User: What is the target, and where does the binder sit?

Advisor: It is an AAA family ATPase from the Terrabacteria group, possibly a single domain. The binder, a nanobody, sits on a largely helical surface that includes a short strand and several loops.

User: The target sequence is: MPLPEGRGNVELAERLPHVRWIGGGSGAGKTTVAARLAADHGLRLYSCDPMQSDHARRSNPVDHPLLHDFLAMDMDERWVNRPPSVMLKTFHGFQGEGFHLILEDLLALPEEPPILAEGYKLLPRLVSPLLSGPNQAVWLVPTPPFRRVAVEMRGSTWDIAGRTSNAERALVNLLARDELFTGEVVKQAAALALRVIEVDGTLSLEDLTMRVAERLGLT

The starting nanobody is: QLQLQESGPGLVKPSETLSLTCTVSGGSVSSGEYYWGWIRQPPGKGLEWIGHIFSGIVSTYNPSLENRVTISVDTSKNQFSLKLSSVTAADTAVYYCARWPVGIDDFDDDFWDYRGQGTLVTVSS

The two are predicted to dock like this:
Amino acid sequence: MPLPEGRGNVELAERLPHVRWIGGGSGAGKTTVAARLAADHGLRLYSCDPMQSDHARRSNPVDHPLLHDFLAMDMDERWVNRPPSVMLKTFHGFQGEGFHLILEDLLALPEEPPILAEGYKLLPRLVSPLLSGPNQAVWLVPTPPFRRVAVEMRGSTWDIAGRTSNAERALVNLLARDELFTGEVVKQAAALALRVIEVDGTLSLEDLTMRVAERLGLT
Amino acid sequence: QLQLQESGPGLVKPSETLSLTCTVSGGSVSSGEYYWGWIRQPPGKGLEWIGHIFSGIVSTYNPSLENRVTISVDTSKNQFSLKLSSVTAADTAVYYCARWPVGIDDFDDDFWDYRGQGTLVTVSS
């Protein structure tokens, strides 16, 4: 749903030239890279994930049916019972539901300092029409082995799989769903001539951060 | 085992600054993969995210509170703190400190994995 003042993506792009965007898949280092860049370059960091509870409070079942359907599911229905392709198609953040809430947040923030926005919800197809130039966005996509390691390193303190009746199937489903999502991100980015960095662990955090800074015109 | 404990005054006068500290034990507040932050629950209402700091480096605040809120870290004491200036009766709430992981972007219920027990702060003359 467009904002009340929005007259299309051209007007929004003119209001958001101070925003740089880091999208991509979970576990690719987006947040850590973004935080370092924001500190090094004096940018305001906007991270999508911490806003989720606020966005849920601002949501409703008419405009955000995927979110409300998901919240009504128990953990097995979320992660065990449904195939990964259905999990992808019904997950609000992967389908762009609620992106207008991110835009409302960004438009409510001061234009100075410039904003660095990051999160998997920043889909190439949604961000592309908001860009004023080629050095304003990048997508970080983890390889499947790198994503698996990131999930395993998190352990049991926040473990989706462990909160289900079948942790092994839940983990397999989560990883398969995430691989489908990163494939979609890569496909959208390619179709829109947007920049992707594949993260496989061969670059140090410092080197990855420097490469992202270059792609975002922060050198 | 990680534990978070809020401390600070339970009564604050209108127009003054609410100040709370969260003491972290069983882990490090400077850990590089976590947000450390504050949430509150006003009487009879839902939880409201106040803000967080990532790795002791970058603070991010709820836009509705941004002009009044500061979150900071003291790594030497393994603590992080909340200051909310110019308080009114509307700021009366139970305040919780919490931690939530980075990189678990797809979990929509509760975003924290550890939370303090909460402390009631009343704004009153």

How are swaps compared?

Advisor: Each candidate is compared with the parent, the best design so far. Structures, and whether binding rises, falls or holds, are computed rather than measured. Numbering runs sequentially along each chain, not by an antibody scheme.

User: Are glycine in place of Asp105 and phenylalanine in place of Asp108, both in CDR3, likely to make the binder stickier?

Advisor: Yes, it is predicted to be stickier, and becomes the parent. Phe108 gives up aspartate's hydrogen bond to target His92 but nestles among target Gln52, Leu67, Phe70 and now Leu71, a mostly hydrophobic patch that plausibly suits a ring better than a charge. Gly105 loses a hydrogen bond to target Ser26. Neither swap can be credited alone.

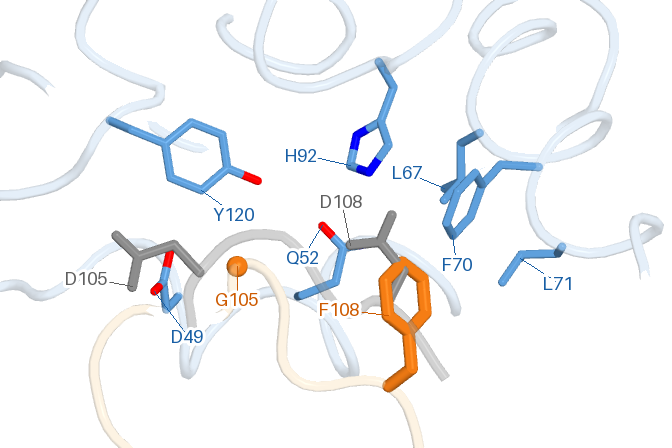
Glycine in place of Asp105 and phenylalanine in place of Asp108, old side chains gray and new orange, with target residues including Asp49, Leu67 and Phe70 in blue. Throughout, dashed lines are the polar contacts of just the one model drawn; the description keeps to bonds found in a majority of the models.

User: Might glutamine in place of Thr60, in CDR2, be expected to give poorer binding?

Advisor: No; it is expected to bind better, and is carried forward. The parent's threonine only grazes target Leu45. Glutamine lies along target Tyr46 and Ser47 and hydrogen-bonds to the Ser47 backbone, so its longer reach toward this strand probably helps.

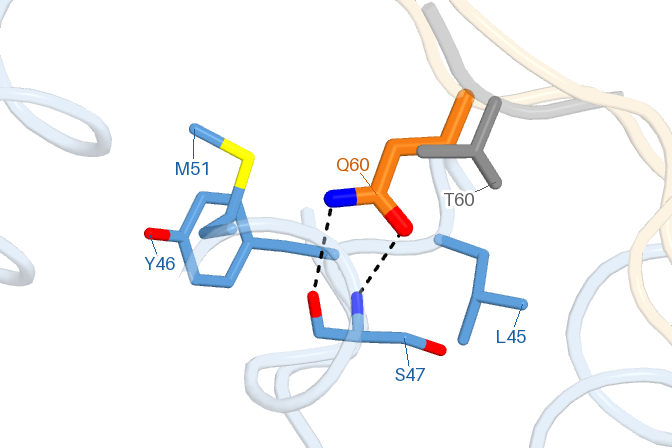
Glutamine in place of Thr60, with target Leu45, Tyr46, Ser47 and Met51.

User: Is the candidate with phenylalanine in place of Tyr34, in CDR1, worse at binding than the parent?

Advisor: No, they're predicted to be comparable, so the parent stays. Tyrosine just brushes target Thr157, and phenylalanine has no lasting contact, suggesting that the hydroxyl contributes little.

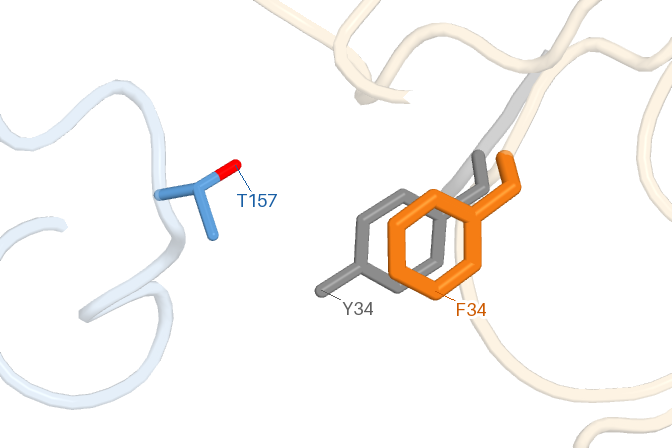
Phenylalanine in place of Tyr34, with target Thr157.

User: In which direction do tyrosine in place of Glu33 and isoleucine in place of Gly103 push binding?

Advisor: Downward, by prediction, so neither is kept. In CDR1, Glu33's salt bridge to target Arg154 disappears, and tyrosine finds no stable partner. In CDR3, isoleucine adds bulk yet only skims target Asp49, as glycine does. The lost charge pair is a plausible cause, though the swaps aren't separated.

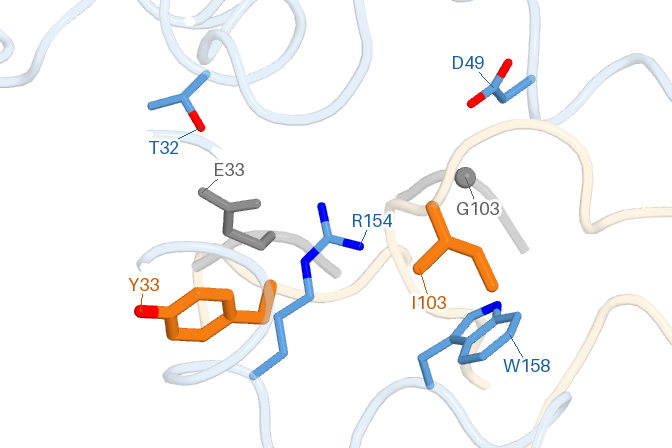
Tyrosine in place of Glu33 and isoleucine in place of Gly103, with target Thr32, Asp49, Arg154 and Trp158.

User: Does threonine in place of Tyr34 bring about stronger binding than the parent's?

Advisor: No; predicted binding matches the parent, which stays. The faint touch on target Thr157 goes, as does neighboring binder Tyr35's contact with target Thr31, while binder Glu33 gains a hydrogen bond to target Thr32. A ring seems optional here.

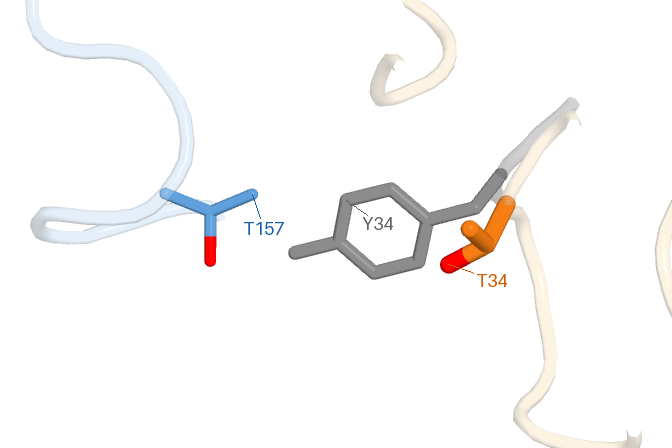
Threonine in place of Tyr34, with target Thr157.

User: Is binding lower or higher with alanine in place of Val58 and leucine in place of Phe108?

Advisor: Neither; it is computed to be essentially the same, and the parent stands. In CDR2, alanine retains target Ala35 but loses Leu45. Leucine meets target Gln52, Phe70, Leu71 and His92, plausibly preserving hydrophobic burial. This comparison places the parent's Phe108 by target Met75, Ile160 and Arg163 instead, so the ring's placement is uncertain.

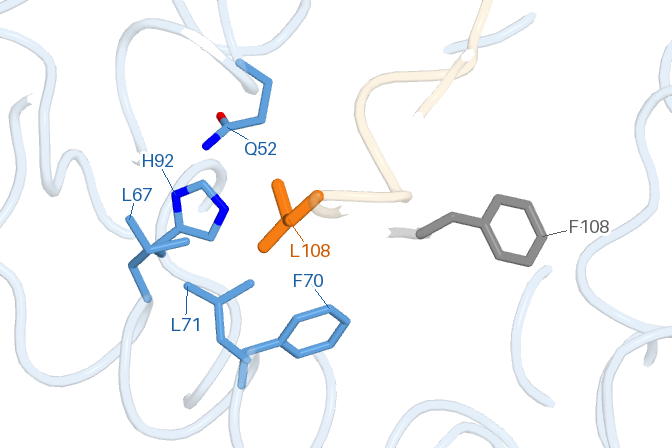
Leucine in place of Phe108, with the old binder overlaid on the new pose, near target Gln52, Phe70, Leu71 and His92.

User: Is methionine in place of Gln60 likely to make the binder stickier?

Advisor: Yes, the prediction is stickier, making this the new parent. Methionine forfeits the hydrogen bond to the target backbone but keeps Tyr46 and Ser47 and adds target Met51, which binder Pro63 now touches too. A long, flexible, nonpolar chain seems to fit this surface better than an amide.

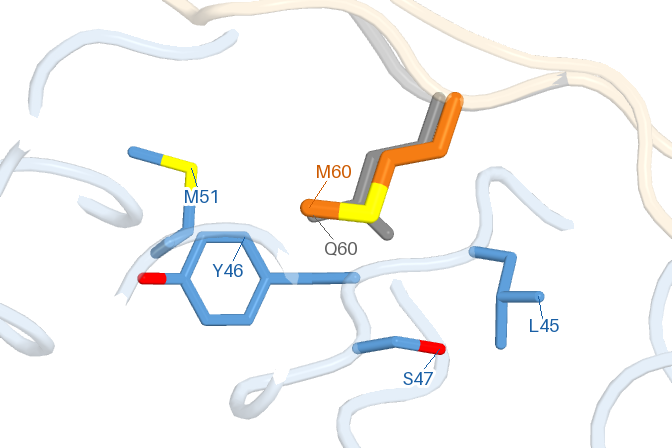
Methionine in place of Gln60, with target Leu45, Tyr46, Ser47 and Met51.

User: Might glutamate in place of Gly32, with alanine in place of Val58, bind more poorly?

Advisor: Yes, poorer binding is expected, and both are dropped. Glu32, in CDR1, forms a salt bridge to target Arg36 where glycine has no partner, but binder Glu33 loses its bonds to target Thr32 and Arg154. Alanine again loses target Leu45. This pair alone can't apportion the cost.

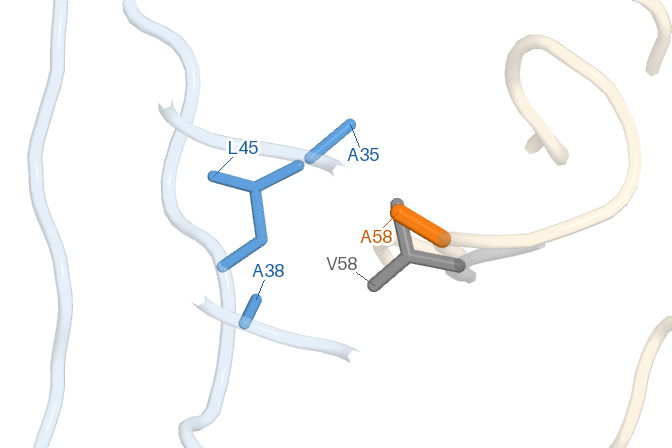
Alanine in place of Val58, with target Ala35, Ala38 and Leu45.

User: Is the candidate with proline in place of Asp109 worse at binding than the parent?

Advisor: Yes, it is predicted to be far worse, so aspartate stays. Asp109 has no persistent target contact, whereas proline meets target Ser53. However, binder Gly105 loses its backbone hydrogen bonds to target Asp49 and Gln52. Proline's rigid backbone may distort CDR3.

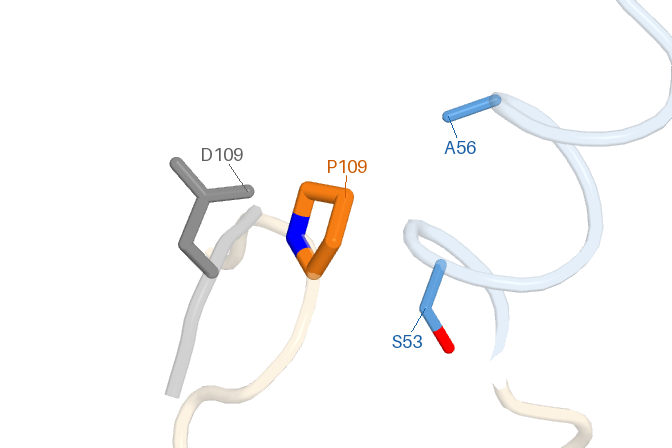
Proline in place of Asp109, with target Ser53 and Ala56.

User: In which direction do arginine in place of Trp100 and leucine in place of Phe108 push binding?

Advisor: Downward in the predictions; the parent stays. Arginine reaches target Asp49, where tryptophan has no regular contact, and leucine keeps the hydrophobic patch but loses target His92. Since leucine is tolerated in an earlier pairing, suspicion falls on removing Trp100, which might support CDR3, but that is unproven.

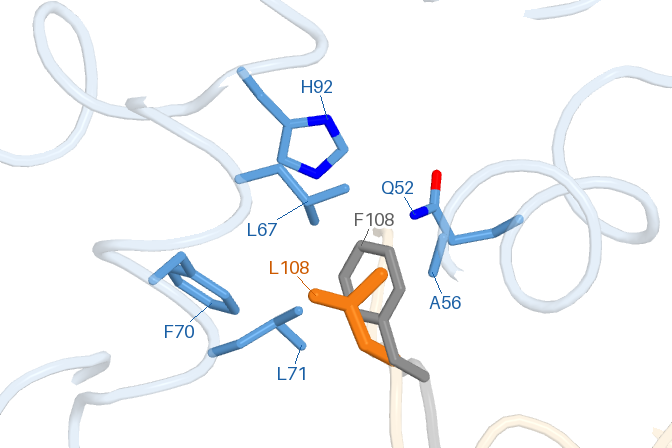
Leucine in place of Phe108, with target Gln52, Leu67, Phe70, Leu71 and His92.

User: Does glutamate in place of Asp106, in CDR3, bring about stronger binding?

Advisor: No, modelled binding weakens, and aspartate remains. Both acids pair with target Arg177, but glutamate rests against target Phe91 instead of Trp79, and binder Gly105 loses its bonds to target Asp49 and Gln52. The extra methylene may nudge the loop out of position.

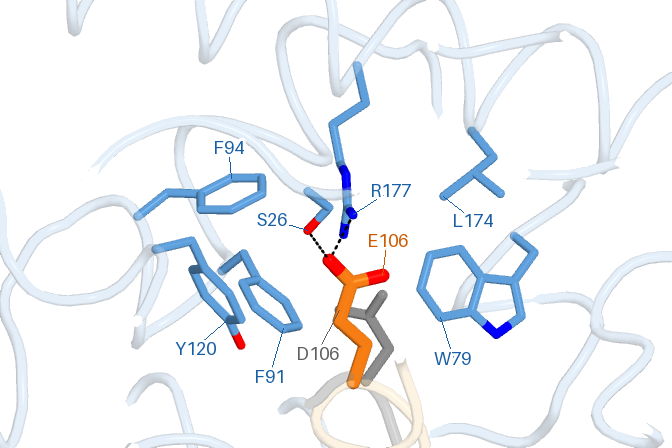
Glutamate in place of Asp106, with target Trp79, Phe91 and Arg177.

User: Is binding lower or higher with threonine in place of Phe108?

Advisor: Much lower, by prediction, so phenylalanine stays. The ring contacts target Gln52, Leu67, Phe70, Leu71 and His92, whereas threonine scarcely reaches target Gln52 and Arg78, and the binder shifts position. Threonine is probably too small and polar for this patch.

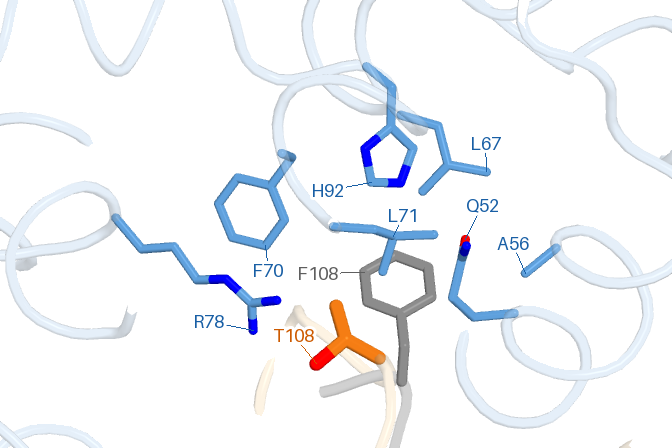
Threonine in place of Phe108, with target Gln52, Leu67, Phe70, Leu71 and Arg78.

User: Is glutamate in place of Gly32, by itself, likely to make the binder stickier?

Advisor: No, it is expected to be less sticky, so glycine stays. The salt bridge to target Arg36 forms again, but the binder moves and its Glu33 again loses target Thr32 and Arg154. The new charge pair apparently costs more than it supplies.

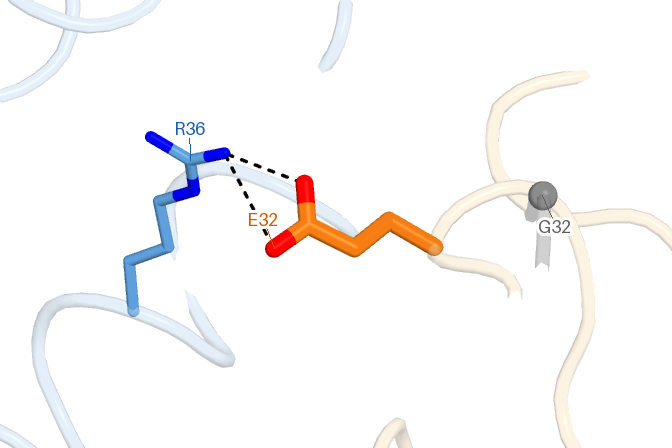
Glutamate in place of Gly32, with target Arg36.

User: Might tryptophan in place of Ile57, in CDR2, give poorer binding?

Advisor: Yes, far poorer binding is expected, and it isn't kept. Tryptophan retains isoleucine's contacts with target Ala35 and Arg36 and adds Ala39. Yet binder Glu33 loses both its bonds, and binder Gly105 loses its bond to target Asp49. The bulky ring may disturb how the other loops settle.

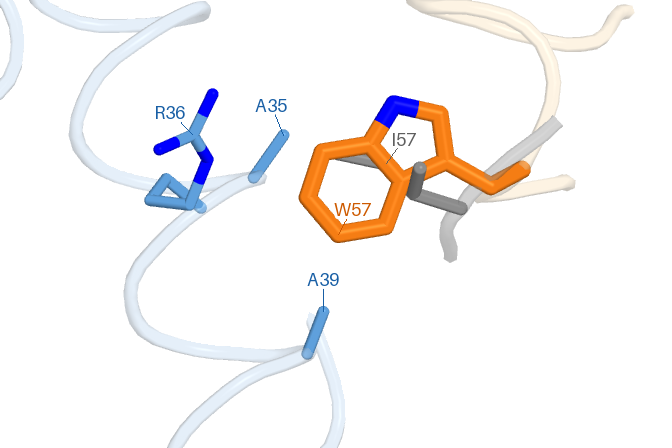
Tryptophan in place of Ile57, with target Ala35, Arg36 and Ala39.

User: Is the candidate with glutamine in place of Tyr34 worse at binding than the parent?

Advisor: Yes, it is predicted to be worse, so tyrosine stays. Losing the light touch on target Thr157 doesn't explain it, since phenylalanine and threonine lose that too. Farther away, CDR3 loses bonds to target Asp49, Tyr120 and Arg177, for reasons the local contacts don't reveal.

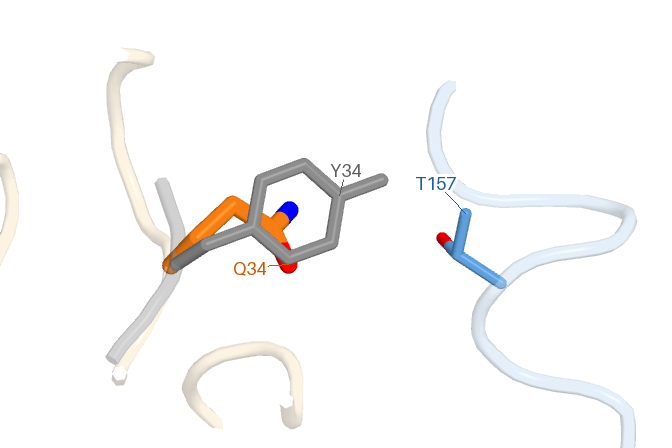
Glutamine in place of Tyr34, with target Thr157.

User: Which design is best overall?

Advisor: The one with methionine in place of Thr60, glycine in place of Asp105 and phenylalanine in place of Asp108. It is predicted to bind far better than the start, with a confidently modelled interface.

Its sequence is: QLQLQESGPGLVKPSETLSLTCTVSGGSVSSGEYYWGWIRQPPGKGLEWIGHIFSGIVSMYNPSLENRVTISVDTSKNQFSLKLSSVTAADTAVYYCARWPVGIGDFFDDFWDYRGQGTLVTVSS

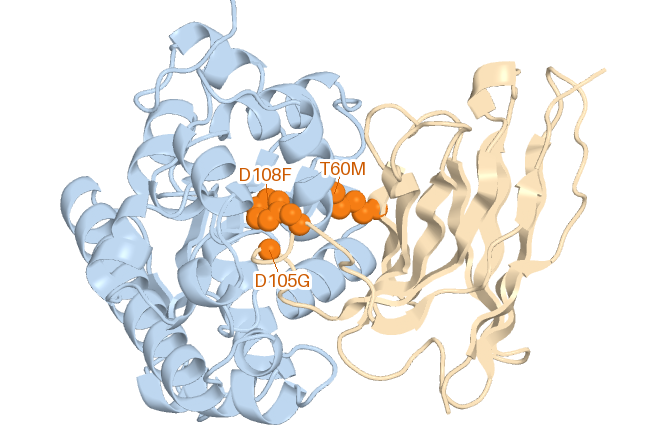
The whole final complex, target pale blue and binder pale orange, with side chains that differ from the start as orange spheres.

User: What does this target want from a binder?

Advisor: The predictions favor a sizeable hydrophobic side chain at binder position 108, against target Leu67, Phe70 and Leu71: phenylalanine, or possibly leucine. At position 60 they favor a long side chain, preferably nonpolar, reaching target Tyr46, Ser47 and Met51. Binder Tyr35, Trp49, Phe54 and Ile57 add contacts along the target helices around Thr31, Ala35 and Pro50.

The favored design also has a polar network: binder Glu33 pairs with target Arg154, binder Asp106 with target Arg177, and the binder's Gly105 backbone hydrogen-bonds to target Asp49, Gln52 and Tyr120.

In the binder, the predictions disfavor threonine at 108, proline at 109 and tryptophan at 57 most strongly, followed by glutamate at 32 or 106 and glutamine at 34. They favor preserving the polar network over adding a single contact at its expense.